User: The starting design is a 76-residue minibinder against a carrier domain-containing protein from Streptomyces, possibly a single domain of it.

Target: MTAEAPITQRAISAVVQASIASELGLPEEERVDRRTAFVDLGLDSAALIGLAGAVTEELGFEVPTEWLFDHPTVHSLSAFLADALAAPEPARG

Starting design: NNLLNPGESRDEAIERLFKEYKDTIERSVDEAYRELGLSDEEEKERIVEEALAAKGRGRRTIDEIVRRIKRRKAQQ

A model of the two together, with the target as the first chain:
Amino acid sequence: MTAEAPITQRAISAVVQASIASELGLPEEERVDRRTAFVDLGLDSAALIGLAGAVTEELGFEVPTEWLFDHPTVHSLSAFLADALAAPEPARG
Amino acid sequence: NNLLNPGESRDEAIERLFKEYKDTIERSVDEAYRELGLSDEEEKERIVEEALAAKGRGRRTIDEIVRRIKRRKAQQ
Repeated sequence: MTAEAPITQRAISAVVQASIASELGLPEEERVDRRTAFVDLGLDSAALIGLAGAVTEELGFEVPTEWLFDHPTVHSLSAFLADALAAPEPARG
Repeated sequence: NNLLNPGESRDEAIERLFKEYKDTIERSVDEAYRELGLSDEEEKERIVEEALAAKGRGRRTIDEIVRRIKRRKAQQ
């Protein structure tokens, strides 16, 4: 019986924001706007691909680059991932 | 739809993004080879394919590949 607390949207937002700051070479204390589209934050194609990979690594949950098109802001992506990660995964591995 | 160009579908934008990434890798590898006076097209193609297959894709992977090229050739 597994009692895992769901990861919150706030925690996921922090991961996404840290990943974006790293891709842009910004200080960790600089929090990019959660509602600005990724392209308007200055992420080019290589950085967008890197963002998806970095978030995948940090969360242990695959985030395809394609999802950044469906959820193009920190806010929308983190809301989507919070929902996706809240469901128990019977086949972790 | 800030990731989409005007009139561009989602699928077209995704294809463009990966093409732009591949083009960036190719340019970066080609420039590194040119700076070293090298022109081995088969070796460049192999390195580009390796970079596309690498974990942690993106700009950092490109930078690492370029640094690796320069280190290897400096030791020859």

How does the binder sit?

Model: All structures and outcomes here come from computation rather than experiment. The binder's first helix lays A13, I14, L17, F18 and Y21 across a largely hydrophobic patch around target I49 and F69, with binder L3 reaching in from a loop. Binder R10 forms a salt bridge with target D70. From the third helix, R59 pairs with target D44, and R60 hydrogen-bonds to target S22.

User: What does the binder substitution K22->L do?

Model: The prediction is essentially unchanged, so the starting design remains the running best. Neither side chain at this first-helix position holds a target contact. Binder F18 loses target T65 and binder R60 loses target S22, apparently at little cost.

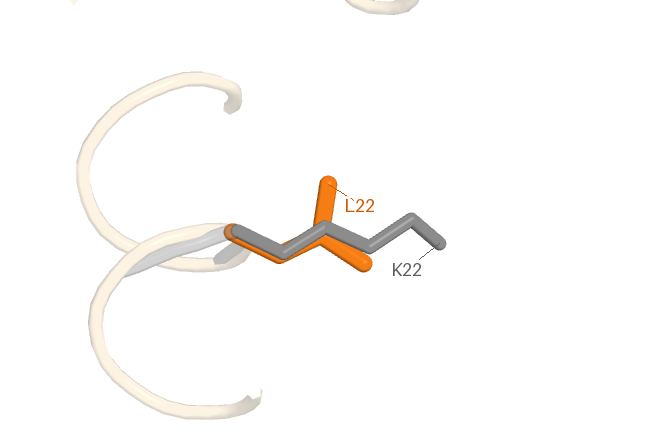
K22->L, with the old side chain gray and the new one orange; target residues, otherwise blue, are too distant to appear. Each close-up shows one of several predicted models, with close polar atoms joined by dashes; the discussion ignores those that don't recur across predictions.

User: And F18->V/R60->F?

Model: The pair comes out behind in the prediction. Valine shrinks the side chain that lay against target I49 and T65, and phenylalanine cannot make arginine's side-chain hydrogen bonds. The variant has no reliable placement, and neither substitution can be blamed alone.

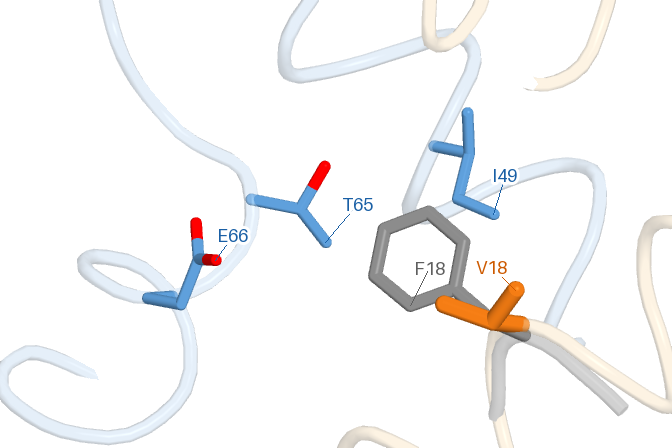
F18->V beside target I49, T65 and E66.

User: What about R10->K/L17->E?

Model: This is expected to reduce affinity, and the binding mode becomes uncertain. Binder L17 nestles among target S45, L48, I49 and F69, where burying a carboxylate is probably costly. Lysine keeps the charge that paired with target D70, though it may share responsibility.

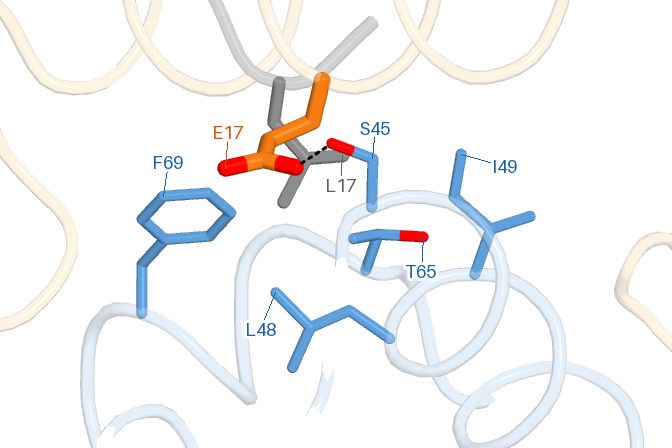
L17->E among target S45, L48, I49 and F69.

User: How does R57->M fare?

Model: It brings a large predicted loss. The loop arginine only grazes target I49 and G50, yet with methionine the binder cannot be confidently placed. Such faint contacts do not explain the drop.

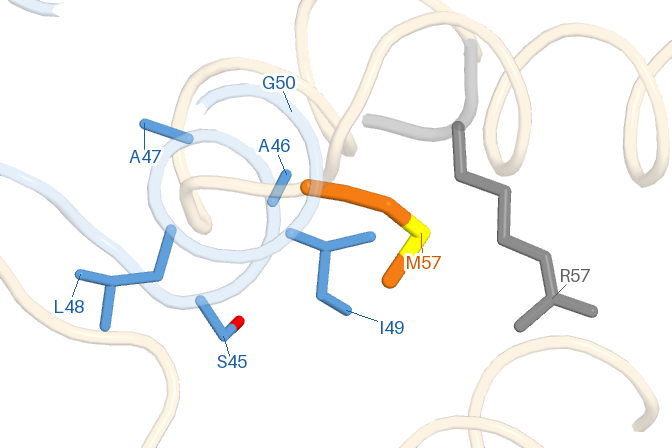
R57->M, overlaid on the earlier design's pose, near target I49 and G50.

User: And next door, G58->I?

Model: The modelled interface deteriorates sharply, leaving no dependable pose. Binder G58 skims target A46, I49 and G50, so a branched side chain may crowd that surface or distort the loop.

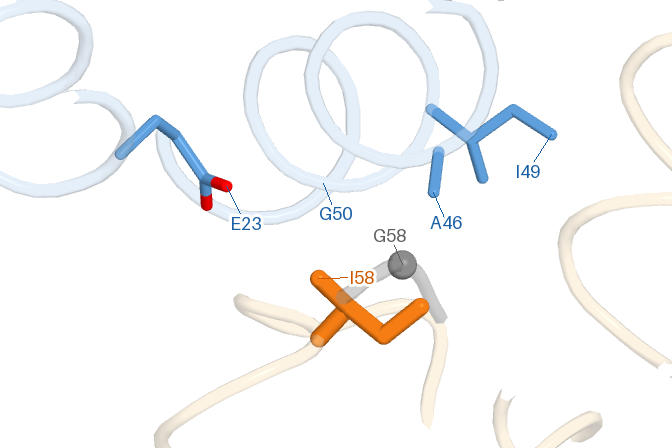
G58->I facing target E23, A46, I49 and G50.

User: What happens with R57->G?

Model: It comes out ahead in the prediction and becomes the running best. Glycine brushes target I49 and G50 as arginine did, while binder R60 loses its hydrogen bond to target S22. No new contact explains the gain; glycine's backbone freedom may let the loop settle better.

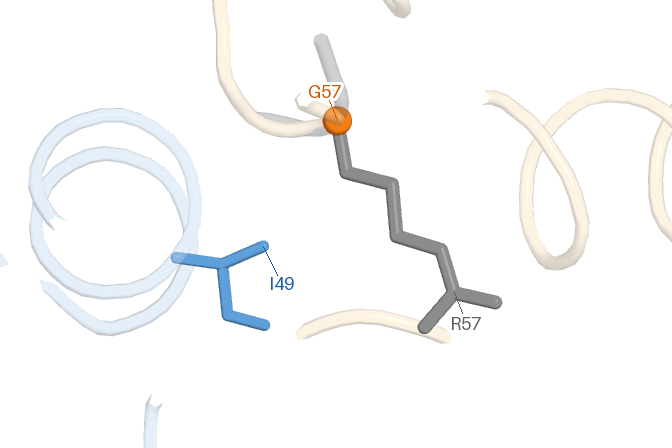
R57->G next to target I49.

User: On that background, what does F18->K/V66->I do?

Model: The result is a predicted loss. Lysine gives up the ring's packing against target I49 and T65, while third-helix position 66 makes no lasting target contact either way. A charge beside the hydrophobic patch may be unwelcome, but this trial cannot separate the substitutions.

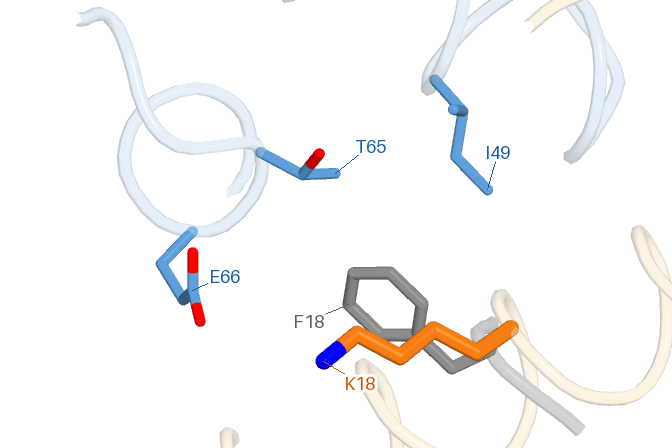
F18->K near target I49, T65 and E66.

User: And I14->Q?

Model: The modelled interface deteriorates. Isoleucine rests on target E66 and F69, whereas glutamine keeps only E66, and binder F18 also loses target T65. Reduced cover of target F69 is a plausible cause.

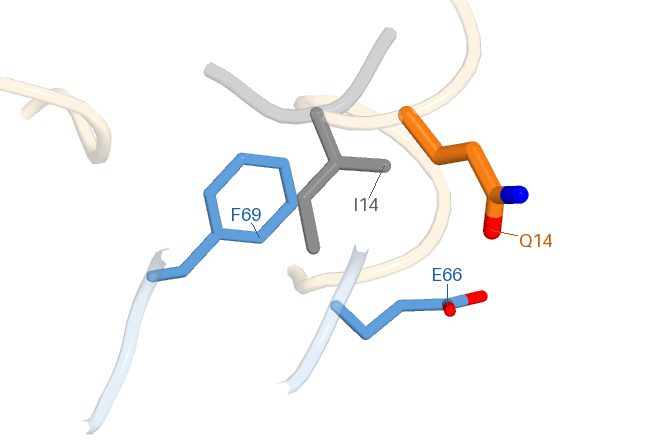
I14->Q beside target E66 and F69.

User: What about G57->E?

Model: It falls far behind in the prediction. Glutamate lightly touches target E23 and G50, and binder R59 gains a backbone hydrogen bond with target A46. Repulsion from target E23 may contribute, but methionine's poor result suggests that charge is only part of this position's sensitivity.

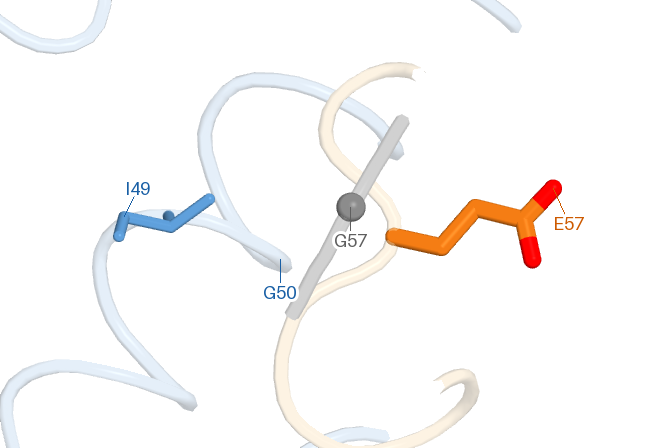
G57->E near target I49 and G50.

User: How does L17->F/G58->W do?

Model: Affinity is expected to drop steeply, and no trustworthy pose emerges. Both substitutions add bulk, one against target L48 and F69, the other near target A46 and G50. The earlier G58->I result casts suspicion on tryptophan, without clearing phenylalanine.

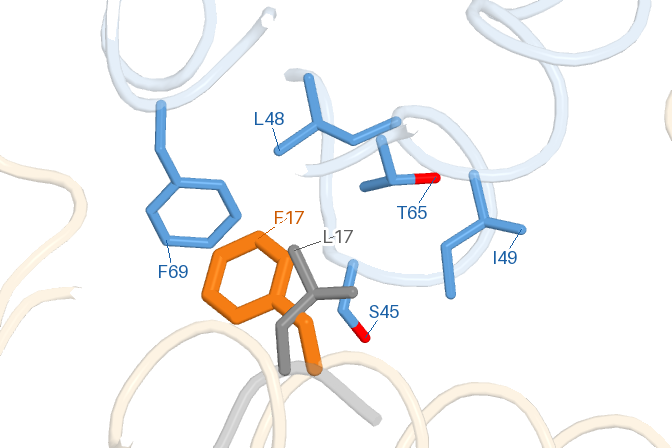
L17->F among target S45, L48, I49 and F69.

User: And E20->F?

Model: It comes out behind in the prediction. In the running best, this first-helix glutamate hydrogen-bonds to target S45. Phenylalanine merely leans on the serine, which suggests that a polar partner suits it better.

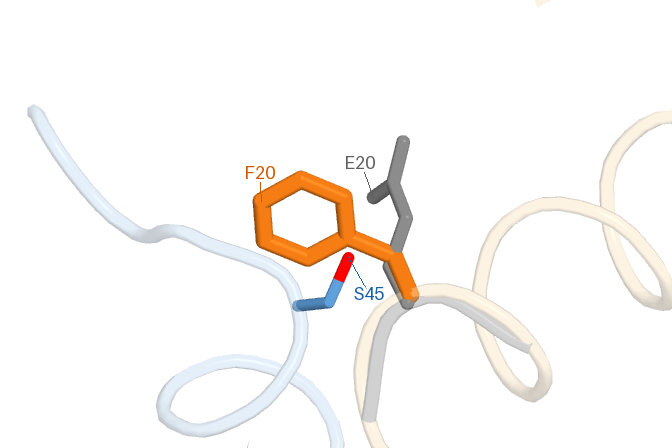
E20->F beside target S45.

User: What does G56->S do?

Model: It is expected to reduce affinity. The loop glycine makes glancing contact with target I49, G50 and G53, and serine retains only G53. Even a small side chain may hinder the loop's close approach.

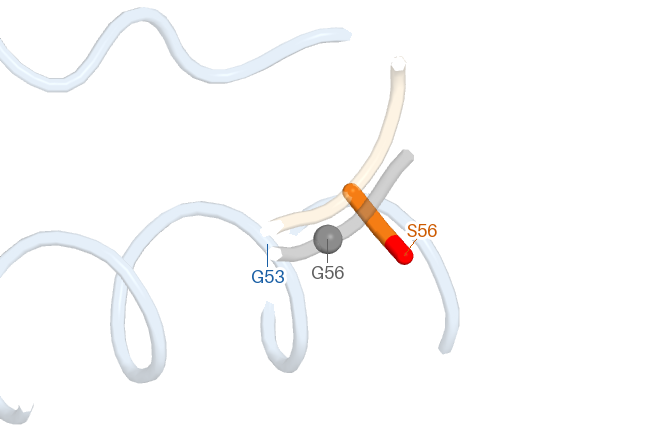
G56->S next to target G53.

User: What about R59->H?

Model: The modelled interface improves, making this the running best. Arginine's salt bridge to target D44 becomes a hydrogen bond, and histidine adds packing against target A46 and A47 and a backbone hydrogen bond with target E23. Binder R60 also gains a salt bridge to target E57. The compact ring seems to fit over the small alanines while still offering the aspartate a polar partner.

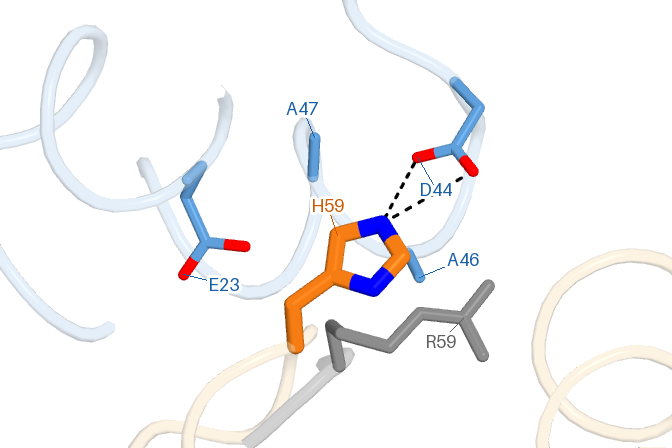
R59->H among target E23, D44, A46 and A47.

User: From there, how does Y33->F/H59->R fare?

Model: It gives a predicted loss, so H59 stays. Arginine recovers the salt bridge with target D44 but forfeits the contacts with target E23, A46 and A47. First-helix position 33 has no persistent target contact with either ring, so the reversal is the likelier cause, in line with the previous trial.

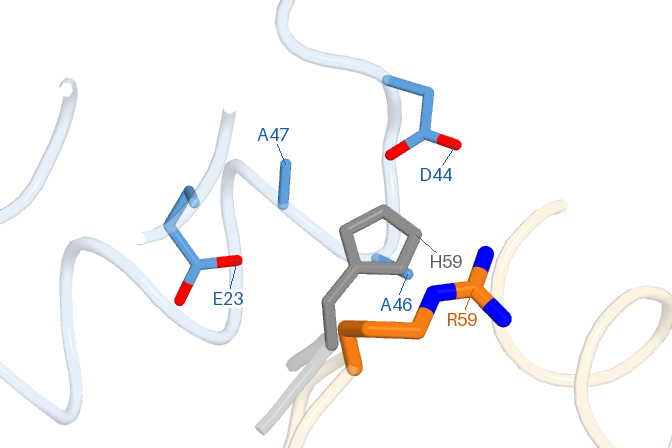
H59->R among target E23, D44, A46 and A47.

User: And L3->I/D63->N?

Model: Together they are expected to enhance affinity, and both join the running best. Binder residue 3 trades target V39 for L48 and L68 while keeping F69. New packing links binder R10 to target F69, binder I14 to target T65 and binder E20 to target S45, although binder L17 loses target I49 and binder F18 loses target T65. Isoleucine may fit the hydrophobic patch better, but third-helix N63, despite lacking steady target contact, could help indirectly.

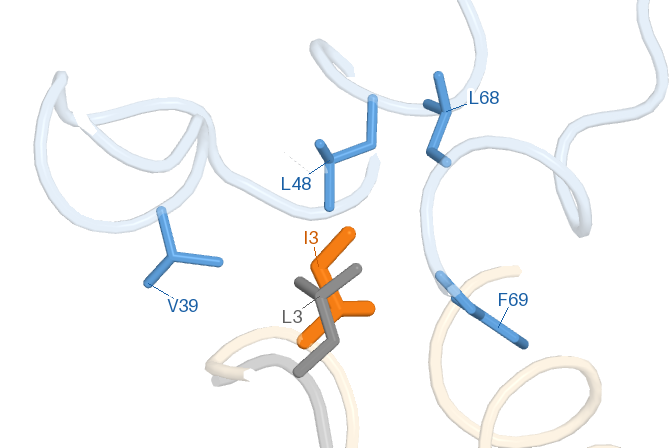
L3->I near target V39, L48, L68 and F69.

User: What happens with G58->A?

Model: The predicted loss is large, and the binder's placement becomes unreliable. Glycine lies lightly against target E23, A46, I49 and G50. Since a methyl group is poorly tolerated, as bulkier groups were, the position probably needs glycine's tiny size or unusual backbone angles.

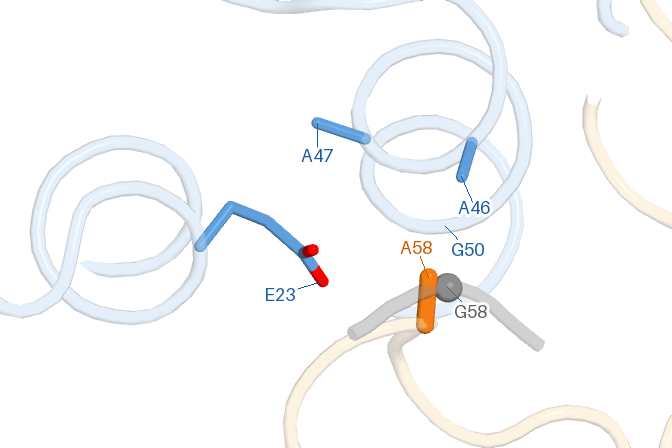
G58->A facing target E23, A46, A47 and G50.

User: What about I14->K?

Model: The prediction stays about level, and I14 is kept. Lysine loses target T65 but still lies against target E66 and F69, adding a salt bridge to E66, while binder F18 loses target I49. Its long hydrocarbon stem and charged tip may compensate in a way glutamine cannot.

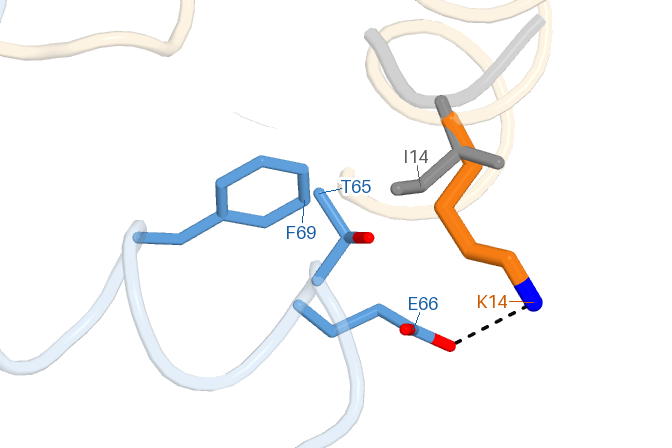
I14->K beside target T65, E66 and F69.

User: And F18->Q?

Model: Expected affinity hardly moves, so the running best stands. Glutamine only brushes target I49, where phenylalanine packed, and binder H59 gains packing against target D44. The aromatic ring appears dispensable in this background.

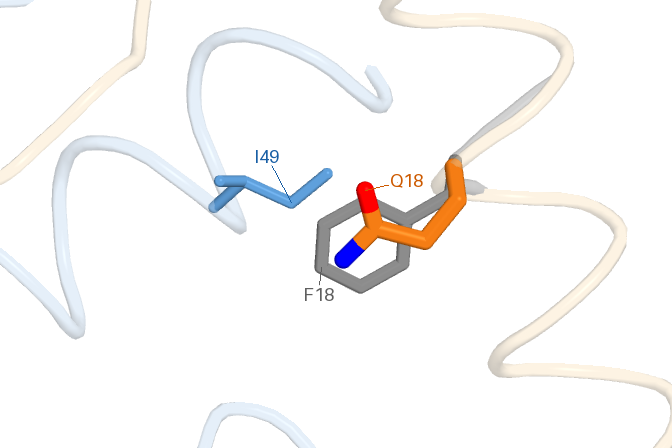
F18->Q next to target I49.

User: How does F18->W/R60->K do?

Model: It roughly ties in the prediction and is not carried forward. Tryptophan covers target I49 as phenylalanine does. Lysine preserves the backbone hydrogen bond with target E23 but loses target A54, and binder H59 again gains packing against target D44. Both substitutions may be tolerated, or their effects may cancel.

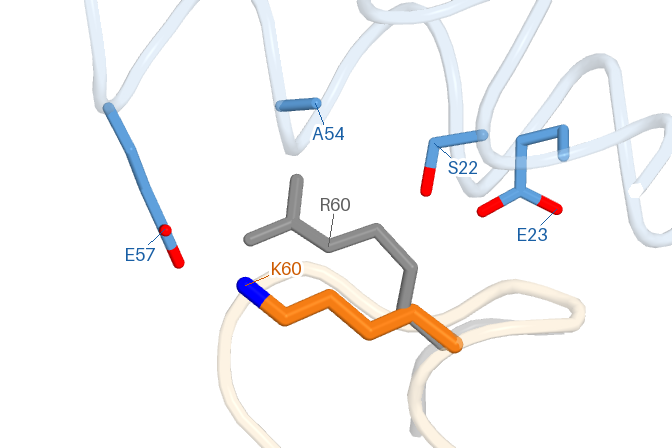
R60->K near target S22, E23, A54 and E57.

User: Which design is best overall?

Model: The one carrying L3->I/R57->G/R59->H/D63->N, which comes out far ahead of the start in the prediction and has a confidently modelled interface.

Final design: NNILNPGESRDEAIERLFKEYKDTIERSVDEAYRELGLSDEEEKERIVEEALAAKGGGHRTINEIVRRIKRRKAQQ

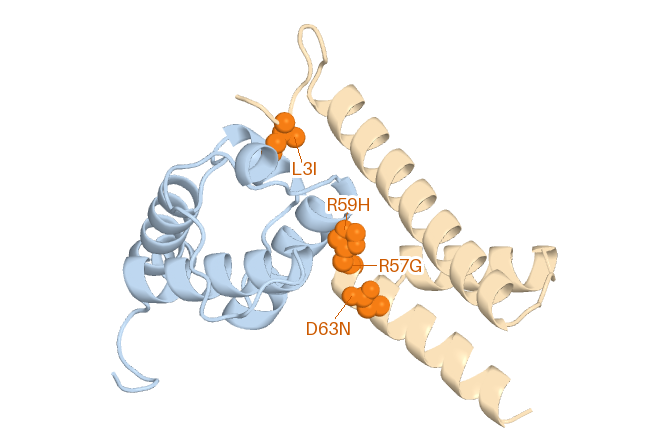
The final complex, with the target pale blue, the binder pale orange and side chains that differ from the start as orange spheres.

User: What does this target want from a binder?

Model: The predictions favor hydrophobic cover of target F69, supplied by binder I3, L4, A13, I14 and L17, with binder Y21 over target A46 and I49. Polar partners border that patch: binder R10 for target D70, and binder E20 for target S45. At binder position 59 they prefer histidine to arginine, apparently because it both hydrogen-bonds to target D44 and packs against the nearby alanines.

They also favor glycine at binder positions 56 to 58, light as those contacts are, and especially disfavor any side chain tried at 58, or methionine or glutamate at 57. Glutamine at binder position 14, phenylalanine at 20 and probably a charge at 17 are also predicted liabilities. There is more latitude at binder position 18, which accepts glutamine, and at 14 for a lysine that still reaches target F69.